The target is a DUF3806 domain-containing protein from Planctomycetia.

Target sequence: MTANPFLHIRSAKLRILPGEDDELVNEGMYGKACAQYLQTSLAGRGYSVPFVVCEDWGWWVDVKGLDFTCGIGVYGIQIDDSGDLDLCVTVLTPKGKKWSWTKLRSIDTSAEVDKLHETIRSIFEDDVDVTIVCESPDFPLE

Starting minibinder sequence: MTLEEFRELSREKRLAKHERVVREAEEAGVVSPIARLMASEEHDALQDMMLDIVVKNMLRRWLARQ

The two are predicted to dock like this:
Amino acid sequence: MTANPFLHIRSAKLRILPGEDDELVNEGMYGKACAQYLQTSLAGRGYSVPFVVCEDWGWWVDVKGLDFTCGIGVYGIQIDDSGDLDLCVTVLTPKGKKWSWTKLRSIDTSAEVDKLHETIRSIFEDDVDVTIVCESPDFPLE
Amino acid sequence: MTLEEFRELSREKRLAKHERVVREAEEAGVVSPIARLMASEEHDALQDMMLDIVVKNMLRRWLARQ
């Protein structure tokens, strides 16, 4: 199983949301606006994204309709006092062969996971209000 | 506190928040979609992995500022 690359992005429209601090499991681990943006944008690209939810490190964007548990992780940390964030986005589901409880057989996640990653990158690239700082095999935030 | 202790406390807080969401949905006569995730060992393992990455980065940055 192989981990997916991380996308480091910035966008003034994906700031800390009003009330987000009260939803967090752990203080300072943001990303709700970006998670909701991906929920809407991926739905526009034909994915089923029924919800986003706060986790202990940030926000999970749930992706249904695949033969395996699939989610996108969003983590954001404040750059300054403005509520602007450095955002890290990755497909959490690793690539490779795994047992499918739905199919009762081994499946390979790689094609669907790679496609999801490229779709996410495309969503950011197509939006003039979003800057991709980098894509990295390692966690890119400092 | 150790990293392991932080992970366990963090997991307990996450589960408590998710359980509240599910319970409130049930009281309203609705099945919360989060209930499926709470039952998933696969989802749970993914959370541990991501938390480790994030916490190690936070610690590294804290140490660099000392």

All structures and binding outcomes described here are computed predictions, not measurements.

Going by predicted binding, would you keep or drop the design with I34L in the binder's second helix?

Result: Keep it; predicted binding improves over the start, and this becomes the parent sequence on which further substitutions are made. Isoleucine touches target F51 and V53, while leucine here touches only V53. Both are nonpolar and equal in size, so the benefit may come from shape, as leucine branches farther from the backbone.

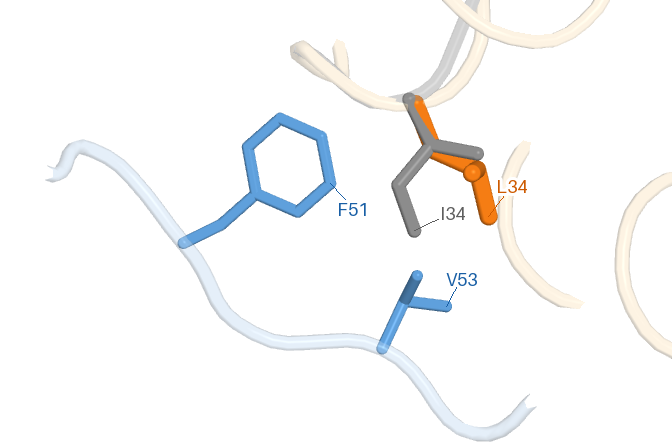
Binder I34L beside target F51 and V53, with the old side chain gray, the new one orange and target residues blue. The close-ups each come from a single predicted structure, whose polar contacts are dashed; only those that persist from model to model count as bonds in the text.

What happens to modelled binding when the binder carries L34F?

Result: It deteriorates sharply, so L34 stays. Phenylalanine reaches target F51 as well as V53, while binder E42 loses a hydrogen bond to the backbone of target T69. Isoleucine also reaches both residues and trails leucine, which suggests that fit matters more here than added nonpolar contact.

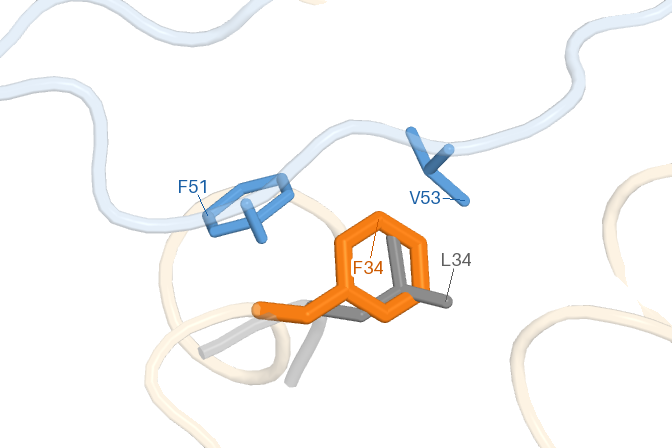
Binder L34F with target F51 and V53.

Is the design with V31M, in a binder loop, expected to keep, gain or lose binding?

Result: It is expected to gain binding, and M31 joins the parent sequence. Neither side chain has a lasting contact with the target. Elsewhere, binder F6 meets target M29 and binder K17 gains a hydrogen bond to the backbone of target C54, while binder R14 loses packing against target V25 and E55. Any benefit is probably indirect.

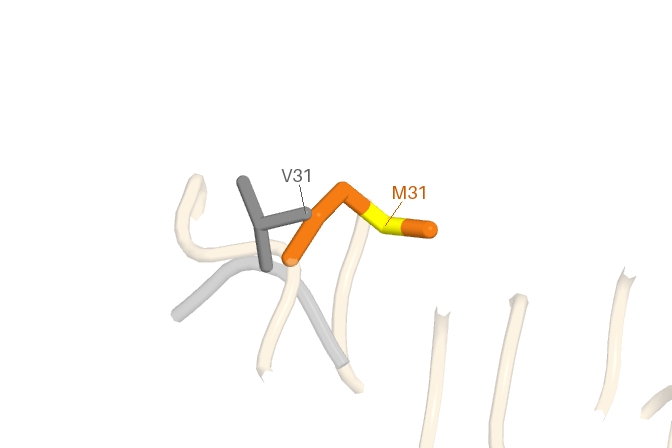
Binder V31M, with the old binder laid onto the new pose and no target residue near enough to draw.

What is the expected affinity change for P33E, near the start of the binder's second helix?

Result: A large predicted decrease, so P33 stays. Proline rests against the ring of target F51, whereas glutamate only grazes F51 and target K64. A flexible, charged side chain seems a poor replacement for that compact nonpolar contact, and no salt bridge forms to compensate.

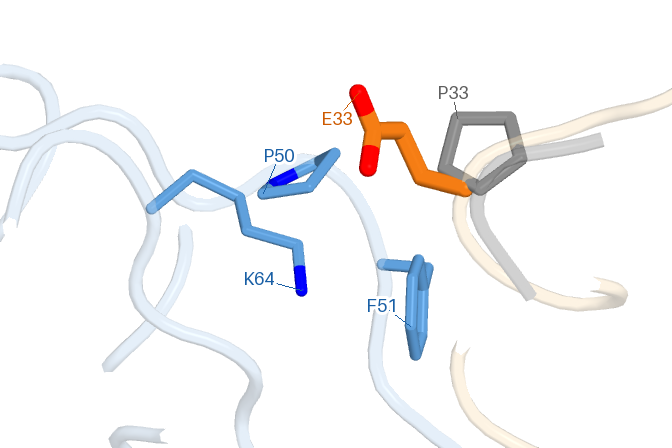
Binder P33E with target P50, F51 and K64.

What's the verdict on I53L, in the binder's third helix?

Result: Neutral. Predicted binding is about the same, and the parent sequence keeps I53. Both side chains lie against target F6 and F139, so these aromatic rings appear to accept either branching pattern.

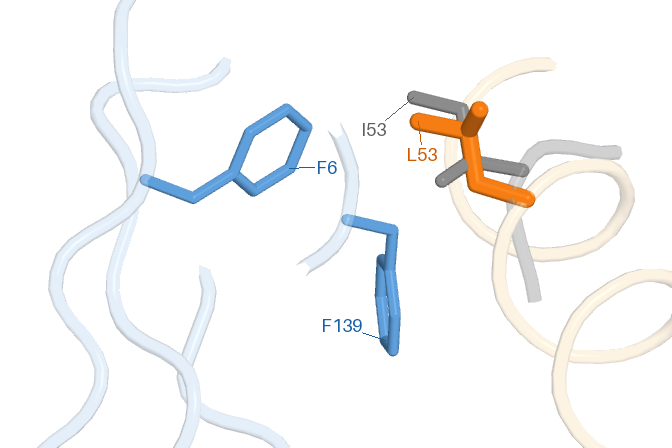
Binder I53L with target F6 and F139.

Is the binder predicted to bind worse after P33Y than the parent sequence does?

Result: Yes, far worse in the model, and the substitution is dropped. Tyrosine keeps proline's contact with target F51, adds target P50, D62 and K64, and hydrogen bonds to D62. However, binder L34 parts from target V53, and binder L37 from target W60. Since glutamate also fares badly, proline's small, rigid ring may be what seats this helix.

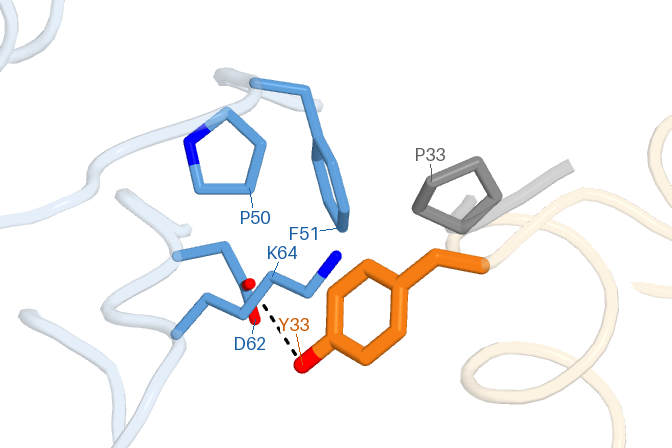
Binder P33Y with target P50, F51, D62 and K64.

Would you keep or drop M49D, in the binder's third helix?

Result: Either way; predicted binding hardly shifts, and the parent sequence retains M49. Methionine touches target L92 and P94, while the short, charged aspartate finds no regular partner. That nonpolar contact seems dispensable, though a new contact between binder Q47 and target W60 may offset its loss.

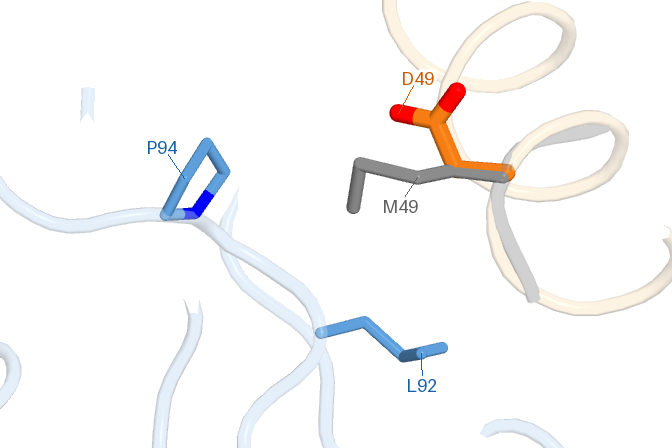
Binder M49D with target L92 and P94.

What happens to predicted binding when the binder's second helix carries L37W?

Result: It deteriorates greatly, so L37 stays. Like leucine, tryptophan lies against target F51 and W60, and it adds contact with target T69 and a hydrogen bond to target E55. Meanwhile, binder K13, K17 and H18 lose hydrogen bonds to target V25, C54 and E55, respectively. The bulky ring may make its own contacts at the first helix's expense.

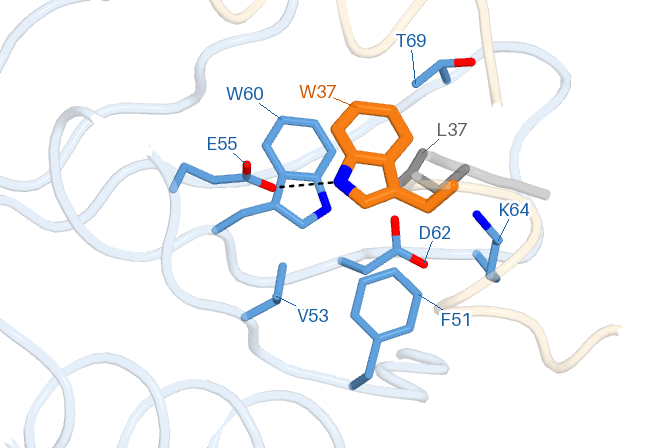
Binder L37W with target F51, V53, E55, W60, D62, K64 and T69.

Is the design with K17L, in the binder's first helix, expected to keep, gain or lose binding?

Result: It is expected to lose a great deal, and is set aside. Lysine donates a hydrogen bond to the backbone of target C54. Leucine's side chain has no donor and only brushes target V25 and C54, so the missing bond is a plausible cause.

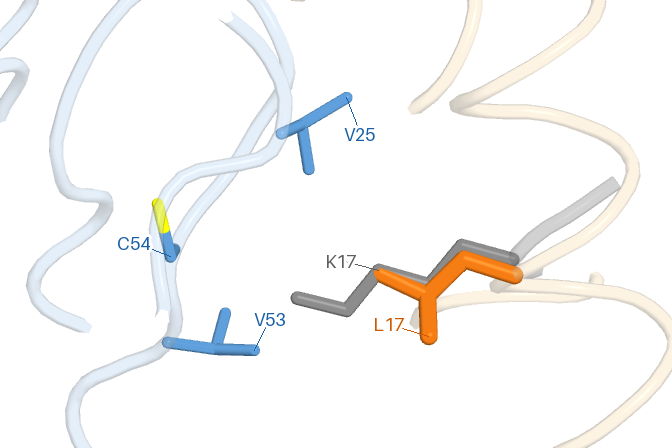
Binder K17L with target V25, V53 and C54.

What is the expected affinity change for K17I at the same binder position?

Result: A large predicted decrease, and K17 again stays. This design cannot be placed reliably on the target, so its contacts are uncertain. Isoleucine's side chain cannot replace lysine's hydrogen bond to target C54, but that explanation rests on chemistry alone.

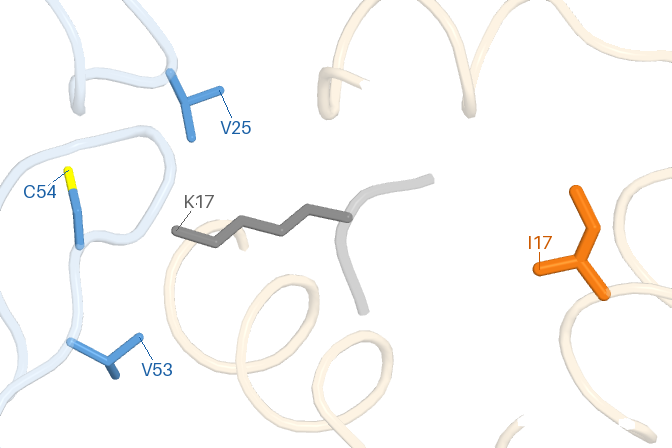
Binder K17I laid onto the earlier design's pose, with target V25, V53 and C54.

What's the verdict on K17Y in the binder?

Result: Unfavourable, with much weaker predicted binding, so the parent sequence is unchanged. Tyrosine settles against target V53, but its hydroxyl does not restore the bond to target C54. Taken together, the leucine, isoleucine and tyrosine designs suggest a need for lysine's flexible reach and charged, hydrogen-bonding tip.

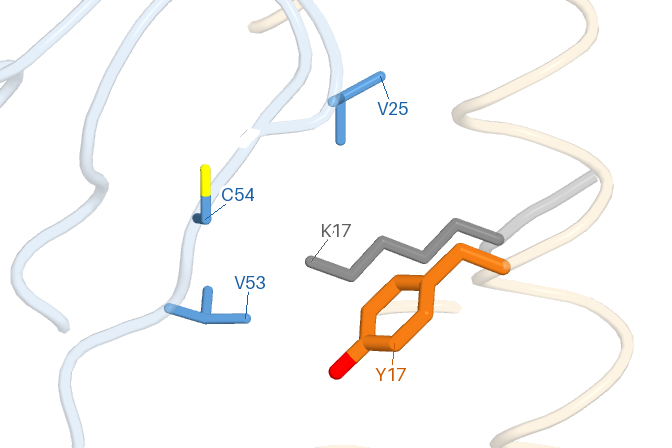
Binder K17Y with target V25, V53 and C54.

Is the binder predicted to bind worse than the parent sequence after L59Y in its third helix?

Result: No, it is predicted to bind better, and Y59 is carried forward. Neither residue stays in touch with the target. Along the same helix, binder L46 gains contact with target T69, binder M50 meets target T90, and binder N57 hydrogen bonds to target Y75, while binder F6 and K13 lose contacts in the first helix. The third helix may sit more favourably, but no direct contact explains the gain.

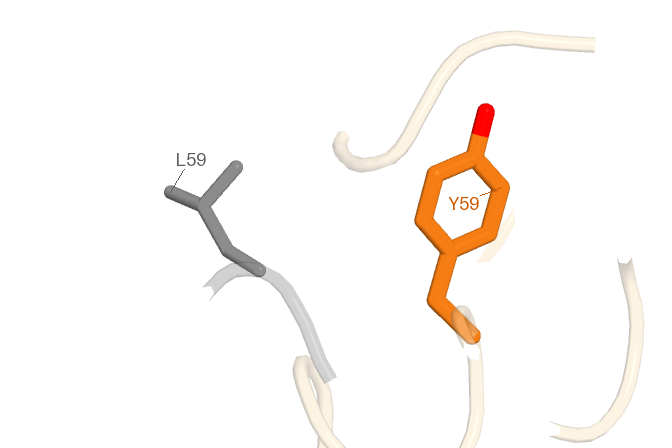
Binder L59Y, with the old binder laid onto the new pose and no target residue near enough to draw.

Would you keep or drop N57H, in the binder's third helix?

Result: Either way; computed binding is about the same, and N57 remains. Histidine preserves asparagine's hydrogen bond to target Y75 and its contacts with target Y75 and F139. It gives up a bond to the backbone of target E142 but lies against target I77, L141 and E142, which appears to be an even trade.

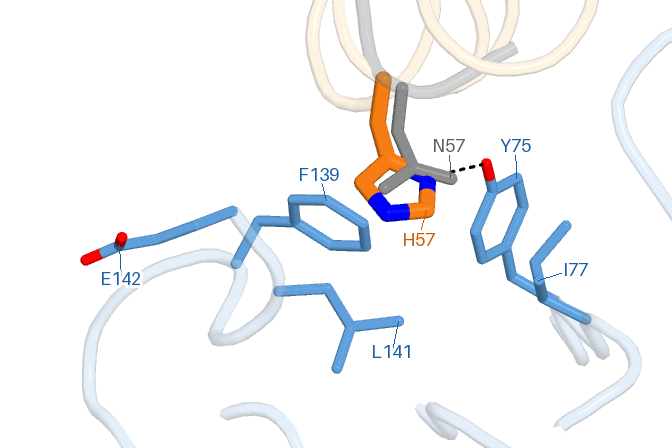
Binder N57H with target Y75, I77, F139, L141 and E142.

What happens to modelled binding when the binder's first helix carries S10A?

Result: It stays roughly level, and the parent sequence keeps S10. Serine hydrogen bonds to target N26 and D56, whereas alanine, lacking a hydroxyl, bonds only to N26 through its own backbone. Either the hydroxyl contributes little, or new contacts from binder L51 to target D56 and W57 may compensate.

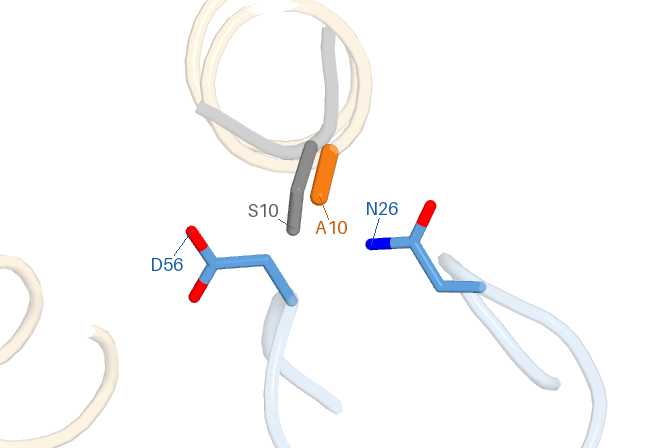
Binder S10A with target N26 and D56.

Is the design with K13R, also in the binder's first helix, expected to keep, gain or lose binding?

Result: It is expected to keep about the same binding, and K13 stays. Arginine loses lysine's contact with target V25 but maintains the hydrogen bond to target N26. Either long, positively charged donor seems adequate here.

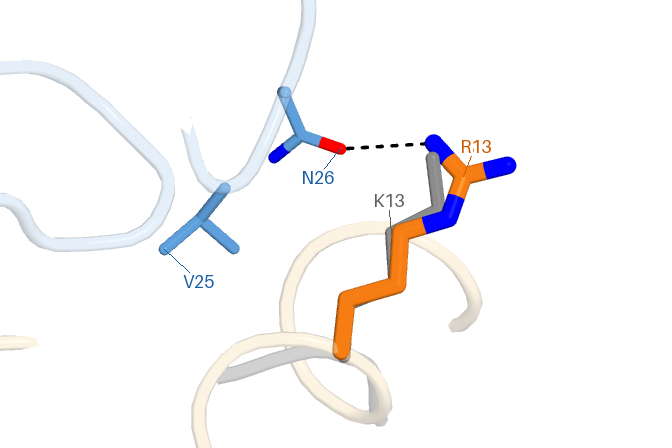
Binder K13R with target V25 and N26.

What is the expected affinity change for R60D, late in the binder's third helix?

Result: None to speak of is predicted, so R60 remains. Arginine hydrogen bonds to the backbone of target E142, while aspartate has no persistent target contact. Tolerance of both a lost bond and a reversed charge suggests that this position contributes little.

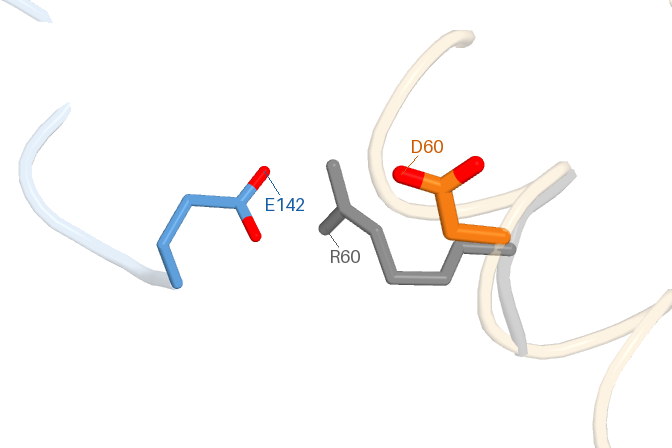
Binder R60D with target E142.

What's the verdict on Q47W, in the binder's third helix?

Result: Unfavourable, with weaker predicted binding, so Q47 stays. Both residues contact target E55, W57 and W60, but tryptophan makes the hydrogen bond to W57 through its backbone instead. Nearby, binder H43 loses its hydrogen bond to target E55, and binder M38 and L46 lose contact with target V53 and T69, respectively. The larger ring may crowd a site that suits a slim, polar amide.

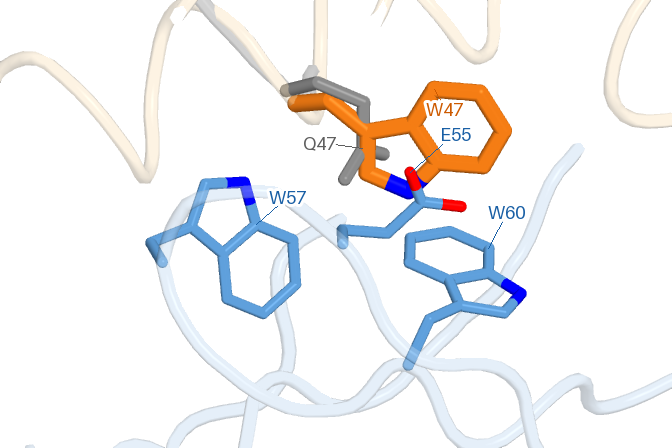
Binder Q47W with target E55, W57 and W60.

Is the binder predicted to bind worse after R60G than the parent sequence does?

Result: No, predicted binding is about the same, and R60 is retained. Glycine removes the side chain and with it the hydrogen bond to the backbone of target E142. As with aspartate, the inference is that this bond is dispensable.

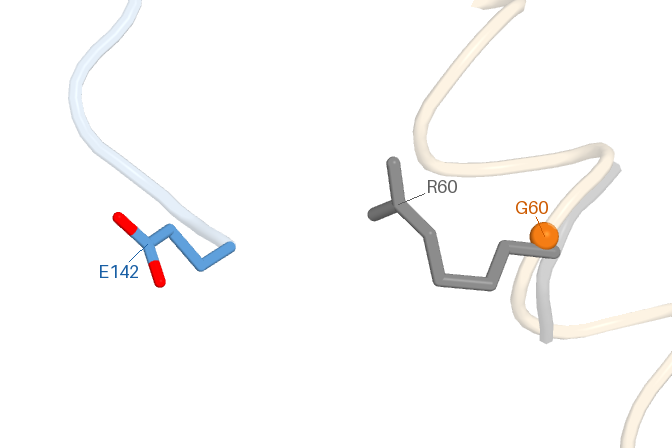
Binder R60G with target E142.

The best design overall combines I34L, V31M and L59Y, and its predicted binding is far better than that of the start, with a confidently modelled interface.

Final sequence: MTLEEFRELSREKRLAKHERVVREAEEAGVMSPLARLMASEEHDALQDMMLDIVVKNMYRRWLARQ

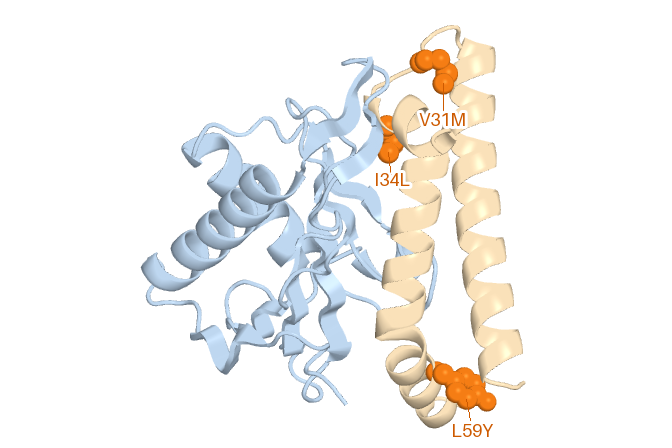
The whole final complex, with the target pale blue, the binder pale orange and the side chains that differ from the start as orange spheres.

The predictions favour a binder that meets the target's nonpolar F51, V53 and W60 with modestly sized nonpolar side chains: proline at binder position 33 and leucines at 34 and 37. In the final model, binder L34 touches both target F51 and V53. Beside this patch, they favour well-placed polar groups, with binder K17 bonding to the backbone of target C54 and binder Q47 to target W57. Binder R14 and E42 form salt bridges with target D56 and K98, and binder H18 and H43 hydrogen bond to target E55, though no substitution tests their importance.

There is more freedom elsewhere on the binder. Position 53 accepts isoleucine or leucine against target F6 and F139, position 57 accepts asparagine or histidine at target Y75, and position 13 accepts lysine or arginine at target N26. Binder S10, M49 and R60 can give up their side-chain contacts at little predicted cost. Binder M31 and Y59 are favoured without lasting target contacts, so positions outside the interface also deserve attention.

The predictions argue against aromatic side chains at binder positions 33, 34, 37 and 47, glutamate at 33, and nonpolar or aromatic replacements for K17. On this target, a larger side chain can touch more residues and still weaken predicted binding, often while other parts of the binder lose their contacts.